# A nanobody against 1,4-dihydroxy-2-naphthoyl-CoA hydrolase

This site on the 1,4-dihydroxy-2-naphthoyl-CoA hydrolase of an unclassified Limnothrix posed a mixed chemical problem. Its N-terminal strand and neighbouring helices presented hydrophobic side chains among backbone groups and charges, so a binder had to cover greasy surface without leaving polar atoms unpartnered. All structures and binding effects were computed, and none was measured.

Target: MAFTYHRTVRFGETDAAGVMYFSRLLEWAHEVYETSLMASGVNAKHFFSRSQPWVMPIVETGAKFFQPMSCGDRLEIVMRVYAIQESEFRCEYEFFFEGSQRDFHTAQAFTRHVCIDQETRKRREIPPELAVWLKLFEEPQPQI

Starting nanobody: EVQLVESGGGLVQAGGSLRLSCVASGIDIGGYFMAWYRQPPGNERDWVATIVLGITEYADSVKGRFTVSRDNAKNTLYLQMNSLEPEDTATYYCWDMTHDIWGQGTLVTVSS

In silico complex, binder last:
Amino acid sequence: MAFTYHRTVRFGETDAAGVMYFSRLLEWAHEVYETSLMASGVNAKHFFSRSQPWVMPIVETGAKFFQPMSCGDRLEIVMRVYAIQESEFRCEYEFFFEGSQRDFHTAQAFTRHVCIDQETRKRREIPPELAVWLKLFEEPQPQI
Amino acid sequence: EVQLVESGGGLVQAGGSLRLSCVASGIDIGGYFMAWYRQPPGNERDWVATIVLGITEYADSVKGRFTVSRDNAKNTLYLQMNSLEPEDTATYYCWDMTHDIWGQGTLVTVSS
């Protein structure tokens, strides 16, 4: 199911024109991702450490911006997870002003994550540490 | 203002039972992602259980012994803990993941 997260735009996240500095969108997306991992019992300190036999780099990301976001704006962020194949998943993020209709995004973002062996750097299957996370948040891929 | 207040902790003998409560104010918990975490003495917080809508998931260490539920009329999240073991000794925290808000915690001590 989709994960919903709320946050408020902080002054330090805006530029000289008083609107969100574009790179903050990906930081917010990753904050939502990290929070969702904790919902499944993943310890972020251990999960992102170099002590694991695998690493999970983000190999692709992108964003679209539809409306400016300013200091004090209250946001609703919706994350969806799609397992692409046994070694790879995609997180998609939709950003809304709190209380707005879901047809009116302020922004969209995505991240594509690939599981690789830390030593050999070859693709490997997503680790069992993510099994509960996928069970909670994975959605069927959209059919075209 | 959103607040979460845990209660129901205390001292219990191994094999016993406790029910923890988490009373929410400032939000309606019925539509949100809620969790229980626990922090054993001198250790990091560990995930216990998550409830969202009608879906529940549990850490392997508590499956079959603990049950998470909620009463939307009382705006309260519960953790029923049965067959308690000394390793269940911890401070138990309620977490609203949607707003990233934690309660203050309630201490559970399980004596052997």

Numbering runs sequentially along each chain, with no antibody scheme. Each candidate mutated the working design, the best nanobody up to that point, and was compared with it.

## CDR1 and its neighbours in CDR2 and CDR3

Phenylalanine 33 to tryptophan with isoleucine 55 to glutamate ranked far worse. In CDR1, Phe33 had rested against target Met1, Phe3 and Phe137, while Ile55 in CDR2 touched Met1. The candidate could not be placed reliably. Extra bulk or charge may have disturbed this hydrophobic patch, but the effects were inseparable.

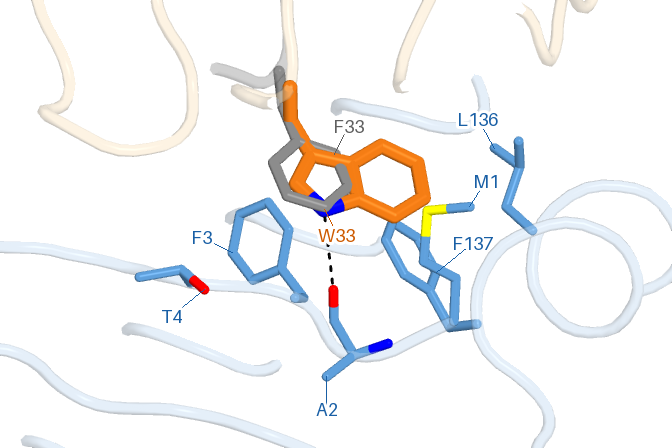
Phenylalanine 33 (old, gray) to tryptophan (new, orange), with target residues including Met1, Phe3 and Phe137 in blue. Dashes in these pictures mark polar contacts in a single prediction; the description keeps to bonds found in a majority of the models.

Aspartate 100 to methionine gave a large predicted loss. Asp100, in CDR3, had only grazed target Tyr5, and the mutant had no dependable binding mode, so contacts offered no explanation.

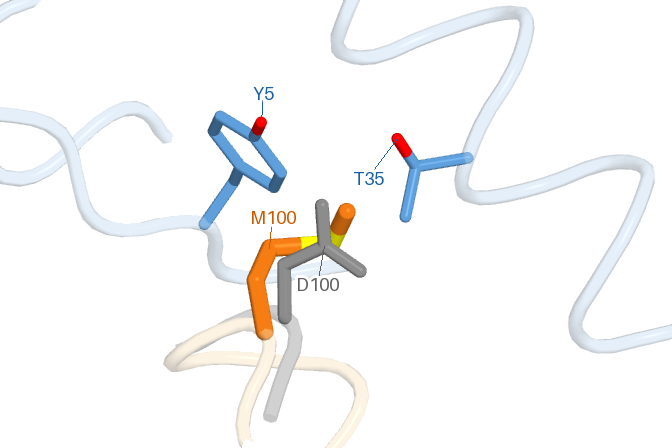
Aspartate 100 to methionine, with target Tyr5 and Thr35.

Threonine 50 to asparagine was predicted to weaken binding greatly. Thr50, in CDR2, had hydrogen-bonded to the backbone of target Ala39. No trustworthy complex emerged; perhaps the amide could not reproduce the hydroxyl's geometry.

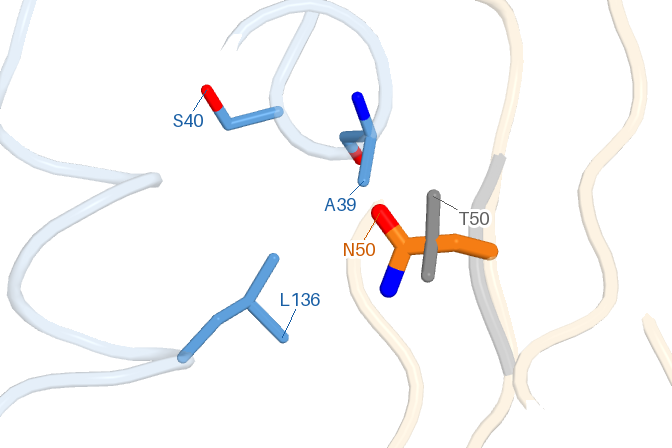
Threonine 50 to asparagine, overlaid on the earlier pose, with target Ala39 and Ser40.

Threonine 50 to glutamine also ranked far worse. Its placement was uncertain, suggesting that a longer amide was no substitute for the compact hydroxyl beside target Ala39.

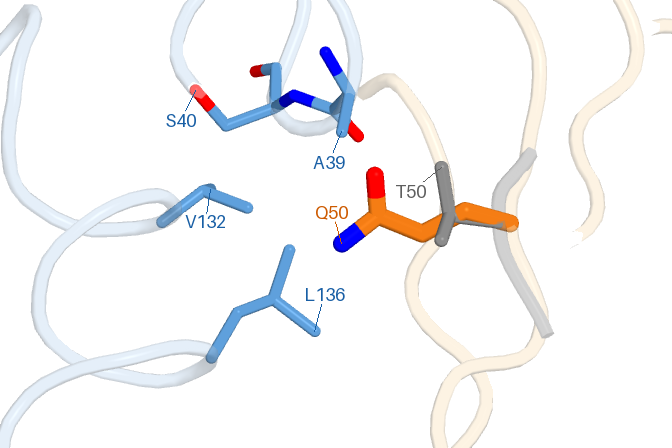
Threonine 50 to glutamine, overlaid on the earlier pose, with target Ala39 and Leu136.

Phenylalanine 33 to arginine with aspartate 100 to serine was far inferior by the score. No reliable arrangement remained. Arginine put a charge where the ring had met target Phe3 and Phe137, although either mutation could have been responsible.

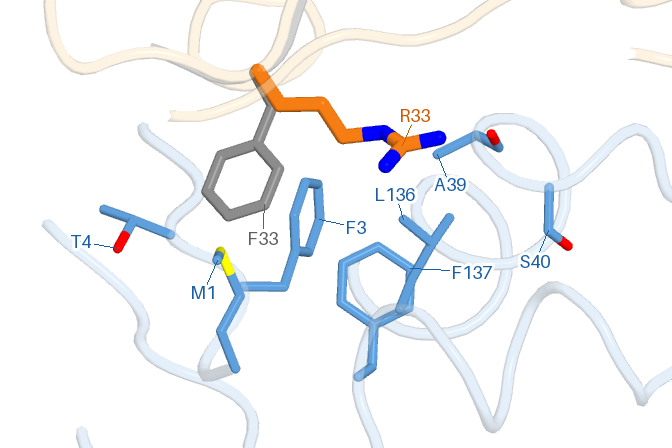
Phenylalanine 33 to arginine, overlaid on the earlier pose, with target Phe3 and Phe137.

Phenylalanine 33 to isoleucine with valine 52 to tyrosine ranked about the same and was not kept. Ile33 held target Phe3 and Phe137 but lost Met1. In CDR2, Tyr52 kept valine's contact with target Met1, added Ala2 and Phe137, and hydrogen-bonded to the Ala2 backbone. The new ring may have compensated for the one removed.

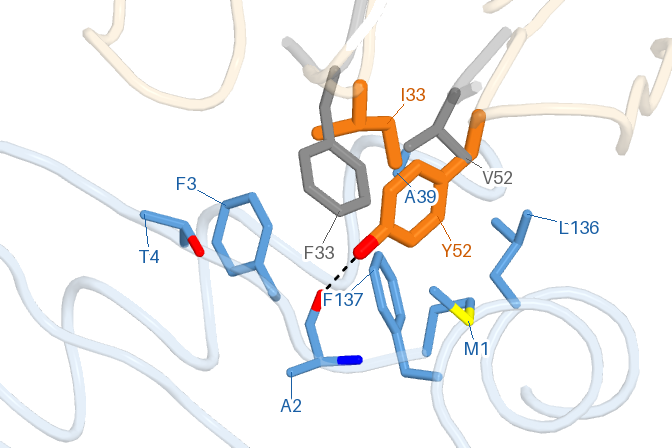
Phenylalanine 33 to isoleucine and valine 52 to tyrosine, with target Met1, Ala2 and Phe137.

Aspartate 100 to serine alone was predicted to bind far worse. Both side chains merely brushed target Tyr5, leaving the loss unexplained.

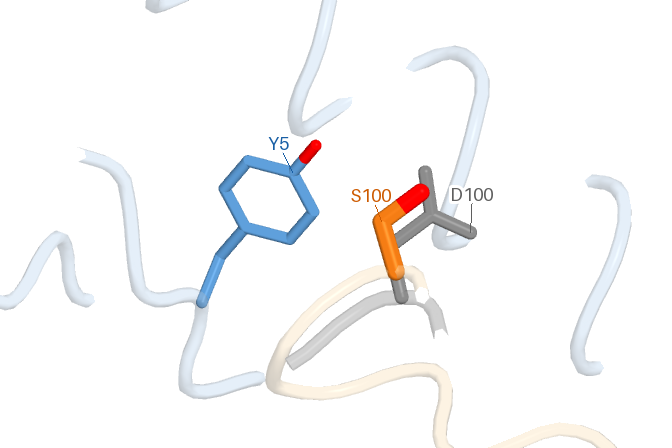
Aspartate 100 to serine, with target Tyr5.

## Around target Met1 and the helices

Leucine 53 to phenylalanine left predicted binding essentially unchanged and was not adopted. Either side chain at this CDR2 position lay against target Met1; the ring found no additional partner.

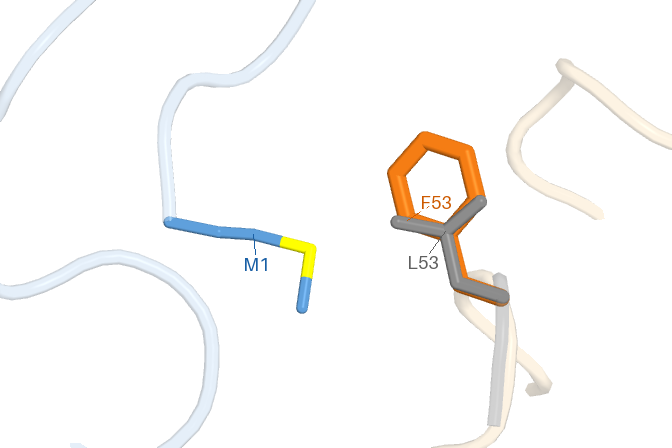
Leucine 53 to phenylalanine, with target Met1.

Glutamate 57 to glutamine with aspartate 100 to asparagine ranked worse. In CDR2, Gln57 still touched target Val132 and Leu136 but lost the salt bridge to Lys135. Asn100 settled against target Tyr5, and binder Leu53 left target Met1. The missing ion pair was a plausible cause, though both mutations removed a negative charge.

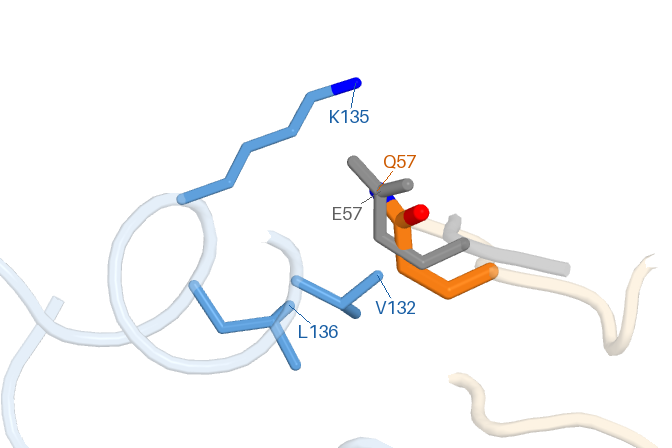
Glutamate 57 to glutamine, with target Val132, Lys135 and Leu136.

Phenylalanine 33 to leucine produced a large predicted loss. No convincing complex formed, suggesting that hydrophobicity alone could not replace the ring's broad face against target Met1, Phe3 and Phe137.

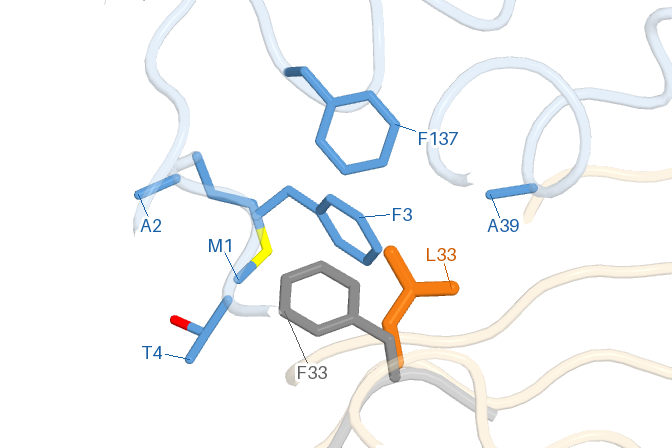
Phenylalanine 33 to leucine, with target Met1, Phe3 and Phe137.

Threonine 50 to isoleucine with valine 52 to proline ranked far worse. The binding mode was unresolved. Isoleucine lacked the hydroxyl for target Ala39, while proline may have distorted CDR2 where valine had met target Met1.

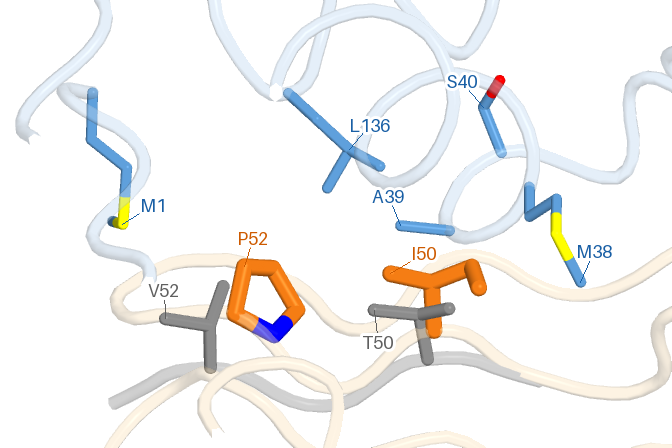
Threonine 50 to isoleucine and valine 52 to proline, overlaid on the earlier pose, with target Met1 and Ala39.

## The target strand and the helix at Lys135

Threonine 98 to asparagine with histidine 99 to tyrosine was predicted to bind much worse. In CDR3, Asn98 preserved the hydrogen bonds to the backbone of target Thr4 and His6 but lost threonine's packing against His6. Tyr99 touched that residue as histidine had. The lost packing may have mattered, but neither mutation was tested alone.

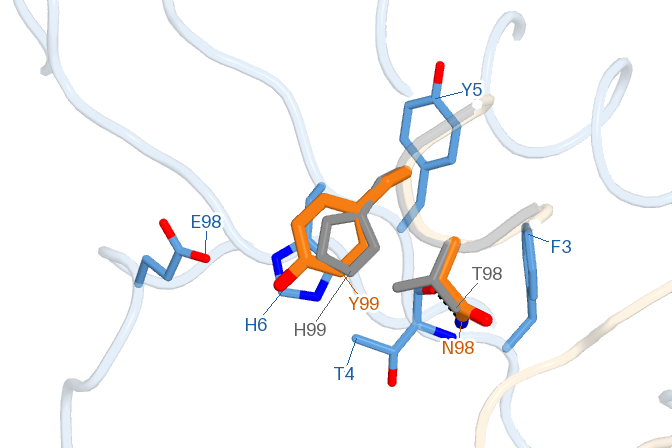
Threonine 98 to asparagine and histidine 99 to tyrosine, with target Thr4, Tyr5 and His6.

Threonine 50 to isoleucine with isoleucine 55 to tyrosine was far inferior by the score. The model was too uncertain to show whether Tyr55 still reached target Met1. Like every other substitution at binder position 50, this one removed the hydroxyl that had bonded to target Ala39.

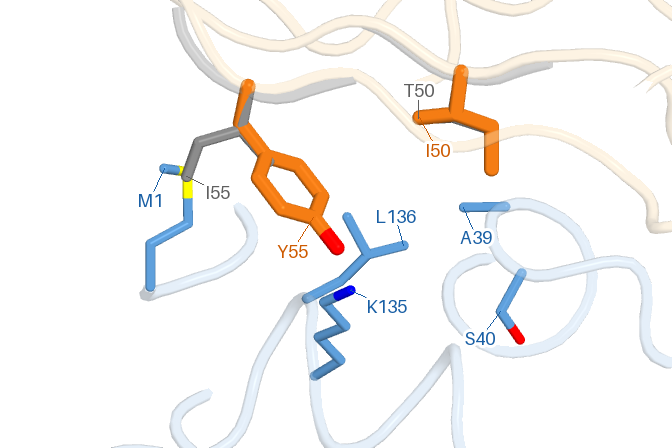
Threonine 50 to isoleucine and isoleucine 55 to tyrosine, overlaid on the earlier pose, with target Met1 and Ala39.

Leucine 53 to arginine with isoleucine 55 to arginine was predicted to strengthen binding and became the working design. Arg53 stayed against target Met1, whereas Arg55 left it to hydrogen-bond with the backbone of target Lys135 and Leu136. Arginine's long reach and hydrogen-bond donors plausibly suited the carbonyls near this helix end. Binder Phe33 gained contact with target Ala2 and Thr4, although binder Glu57 lost its salt bridge.

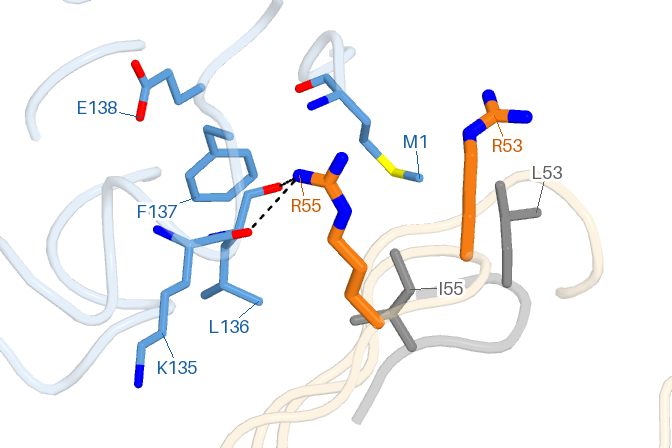
Leucine 53 and isoleucine 55 to arginine, with target Met1, Lys135 and Leu136.

Reverting arginine 55 to isoleucine gave a predicted loss. Ile55 returned to target Met1 and gave up the backbone hydrogen bonds, while binder Glu57 regained its salt bridge. With Arg53 held constant, this isolated a benefit from Arg55, probably through those hydrogen bonds. Both arginines stayed.

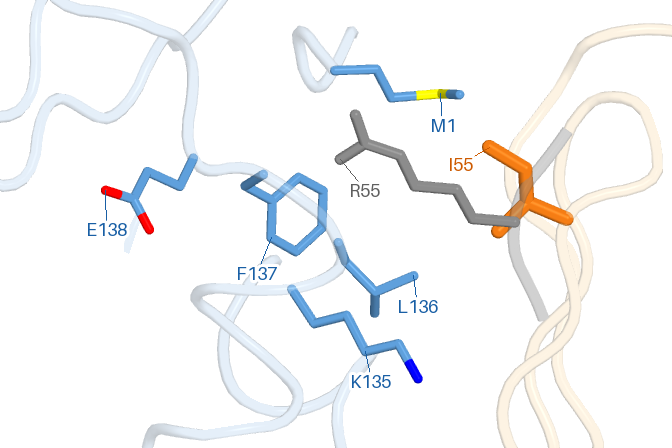
Arginine 55 to isoleucine, with target Met1, Lys135 and Leu136.

## Around target Phe3 and His6

Phenylalanine 33 to leucine, now alongside the arginines, again ranked far worse. Leu33 reached target Phe3 and Phe137 but lost Met1, Ala2 and Thr4, and binder His99 lost a hydrogen bond to target His6. Leucine apparently covered too little of the N-terminal patch.

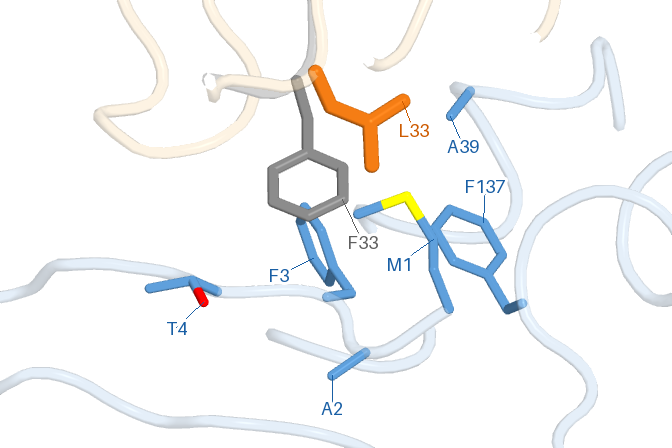
Phenylalanine 33 to leucine, with target Met1, Ala2, Phe3, Thr4 and Phe137.

Arginine 53 to asparagine with threonine 98 to isoleucine was predicted to weaken binding. Asn53 still touched target Met1. Ile98 lay along target Thr4, Tyr5 and His6 and kept the main-chain bond to His6, but lost the hydrogen bond to the Thr4 backbone. Added packing may not have repaid that loss, though Asn53 could also have contributed.

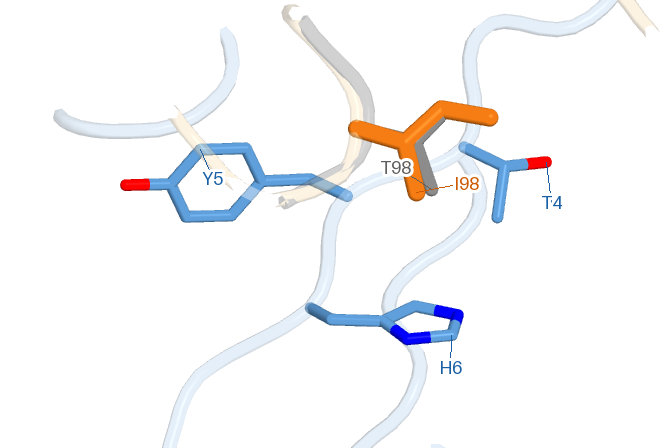
Threonine 98 to isoleucine, with target Thr4, Tyr5 and His6.

Methionine 97 to valine ranked better and was carried forward. In CDR3, Val97 met target Phe3 and Ala39 as methionine had. Binder Glu57 recovered its salt bridge to target Lys135 and binder Asp100 closed against target Tyr5, while binder Phe33 and Trp47 shed some packing. A shorter, less flexible side chain may have fitted at lower cost, but the contacts did not settle this.

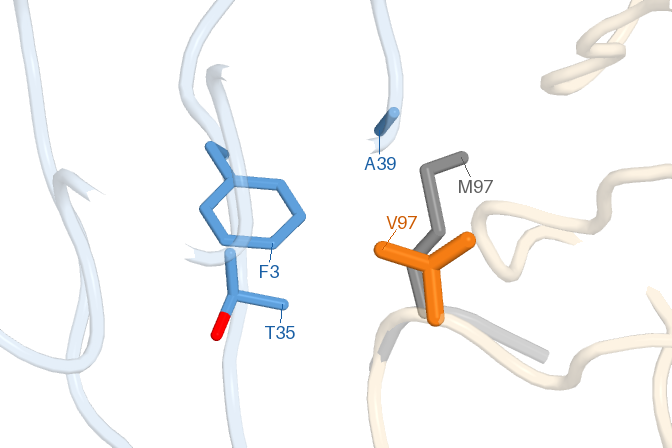
Methionine 97 to valine, with target Phe3, Thr35 and Ala39.

## The whole interface

The best design combined leucine 53 to arginine, isoleucine 55 to arginine and methionine 97 to valine. It was predicted to bind far better than the start, and its interface was modelled with confidence.

Final nanobody: EVQLVESGGGLVQAGGSLRLSCVASGIDIGGYFMAWYRQPPGNERDWVATIVRGRTEYADSVKGRFTVSRDNAKNTLYLQMNSLEPEDTATYYCWDVTHDIWGQGTLVTVSS

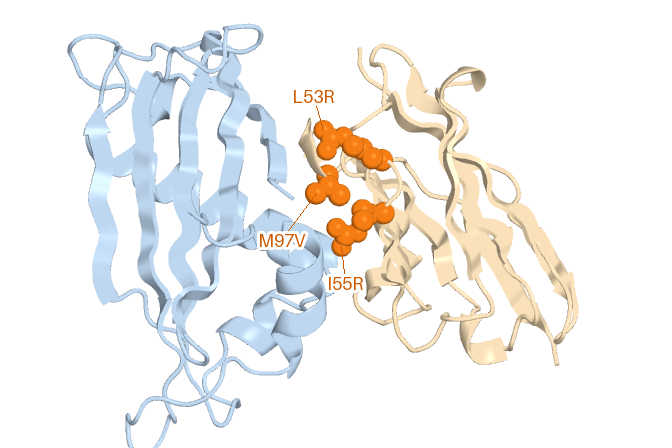
The final complex, with the target pale blue, the binder pale orange and the mutated side chains as orange spheres.

The predictions favored hydrophobic cover surrounded by hydrogen bonds to the target's backbone. The cover came from aromatic Phe33 over target Met1, Phe3 and Phe137, and compact Val97 against target Phe3 and Ala39. Binder Tyr37, Trp47 and Trp95 lined the region around target Met38 and Ala39 but were never varied.

For hydrogen bonding, the predictions favored a small hydroxyl at binder Thr50 for target Ala39, another at Thr98 for target Thr4, and a long donor at Arg55 for target Lys135. They also favored keeping binder Asp100, for unclear reasons, and more tentatively Glu57 opposite target Lys135. The evidence for Thr98 and Glu57 came only from paired mutations. Binder position 53 appeared permissive and made no contact in the final model.

The changes to avoid, by these predictions, were replacing either threonine, removing the acid at position 100, and giving up Phe33 without compensating cover nearby.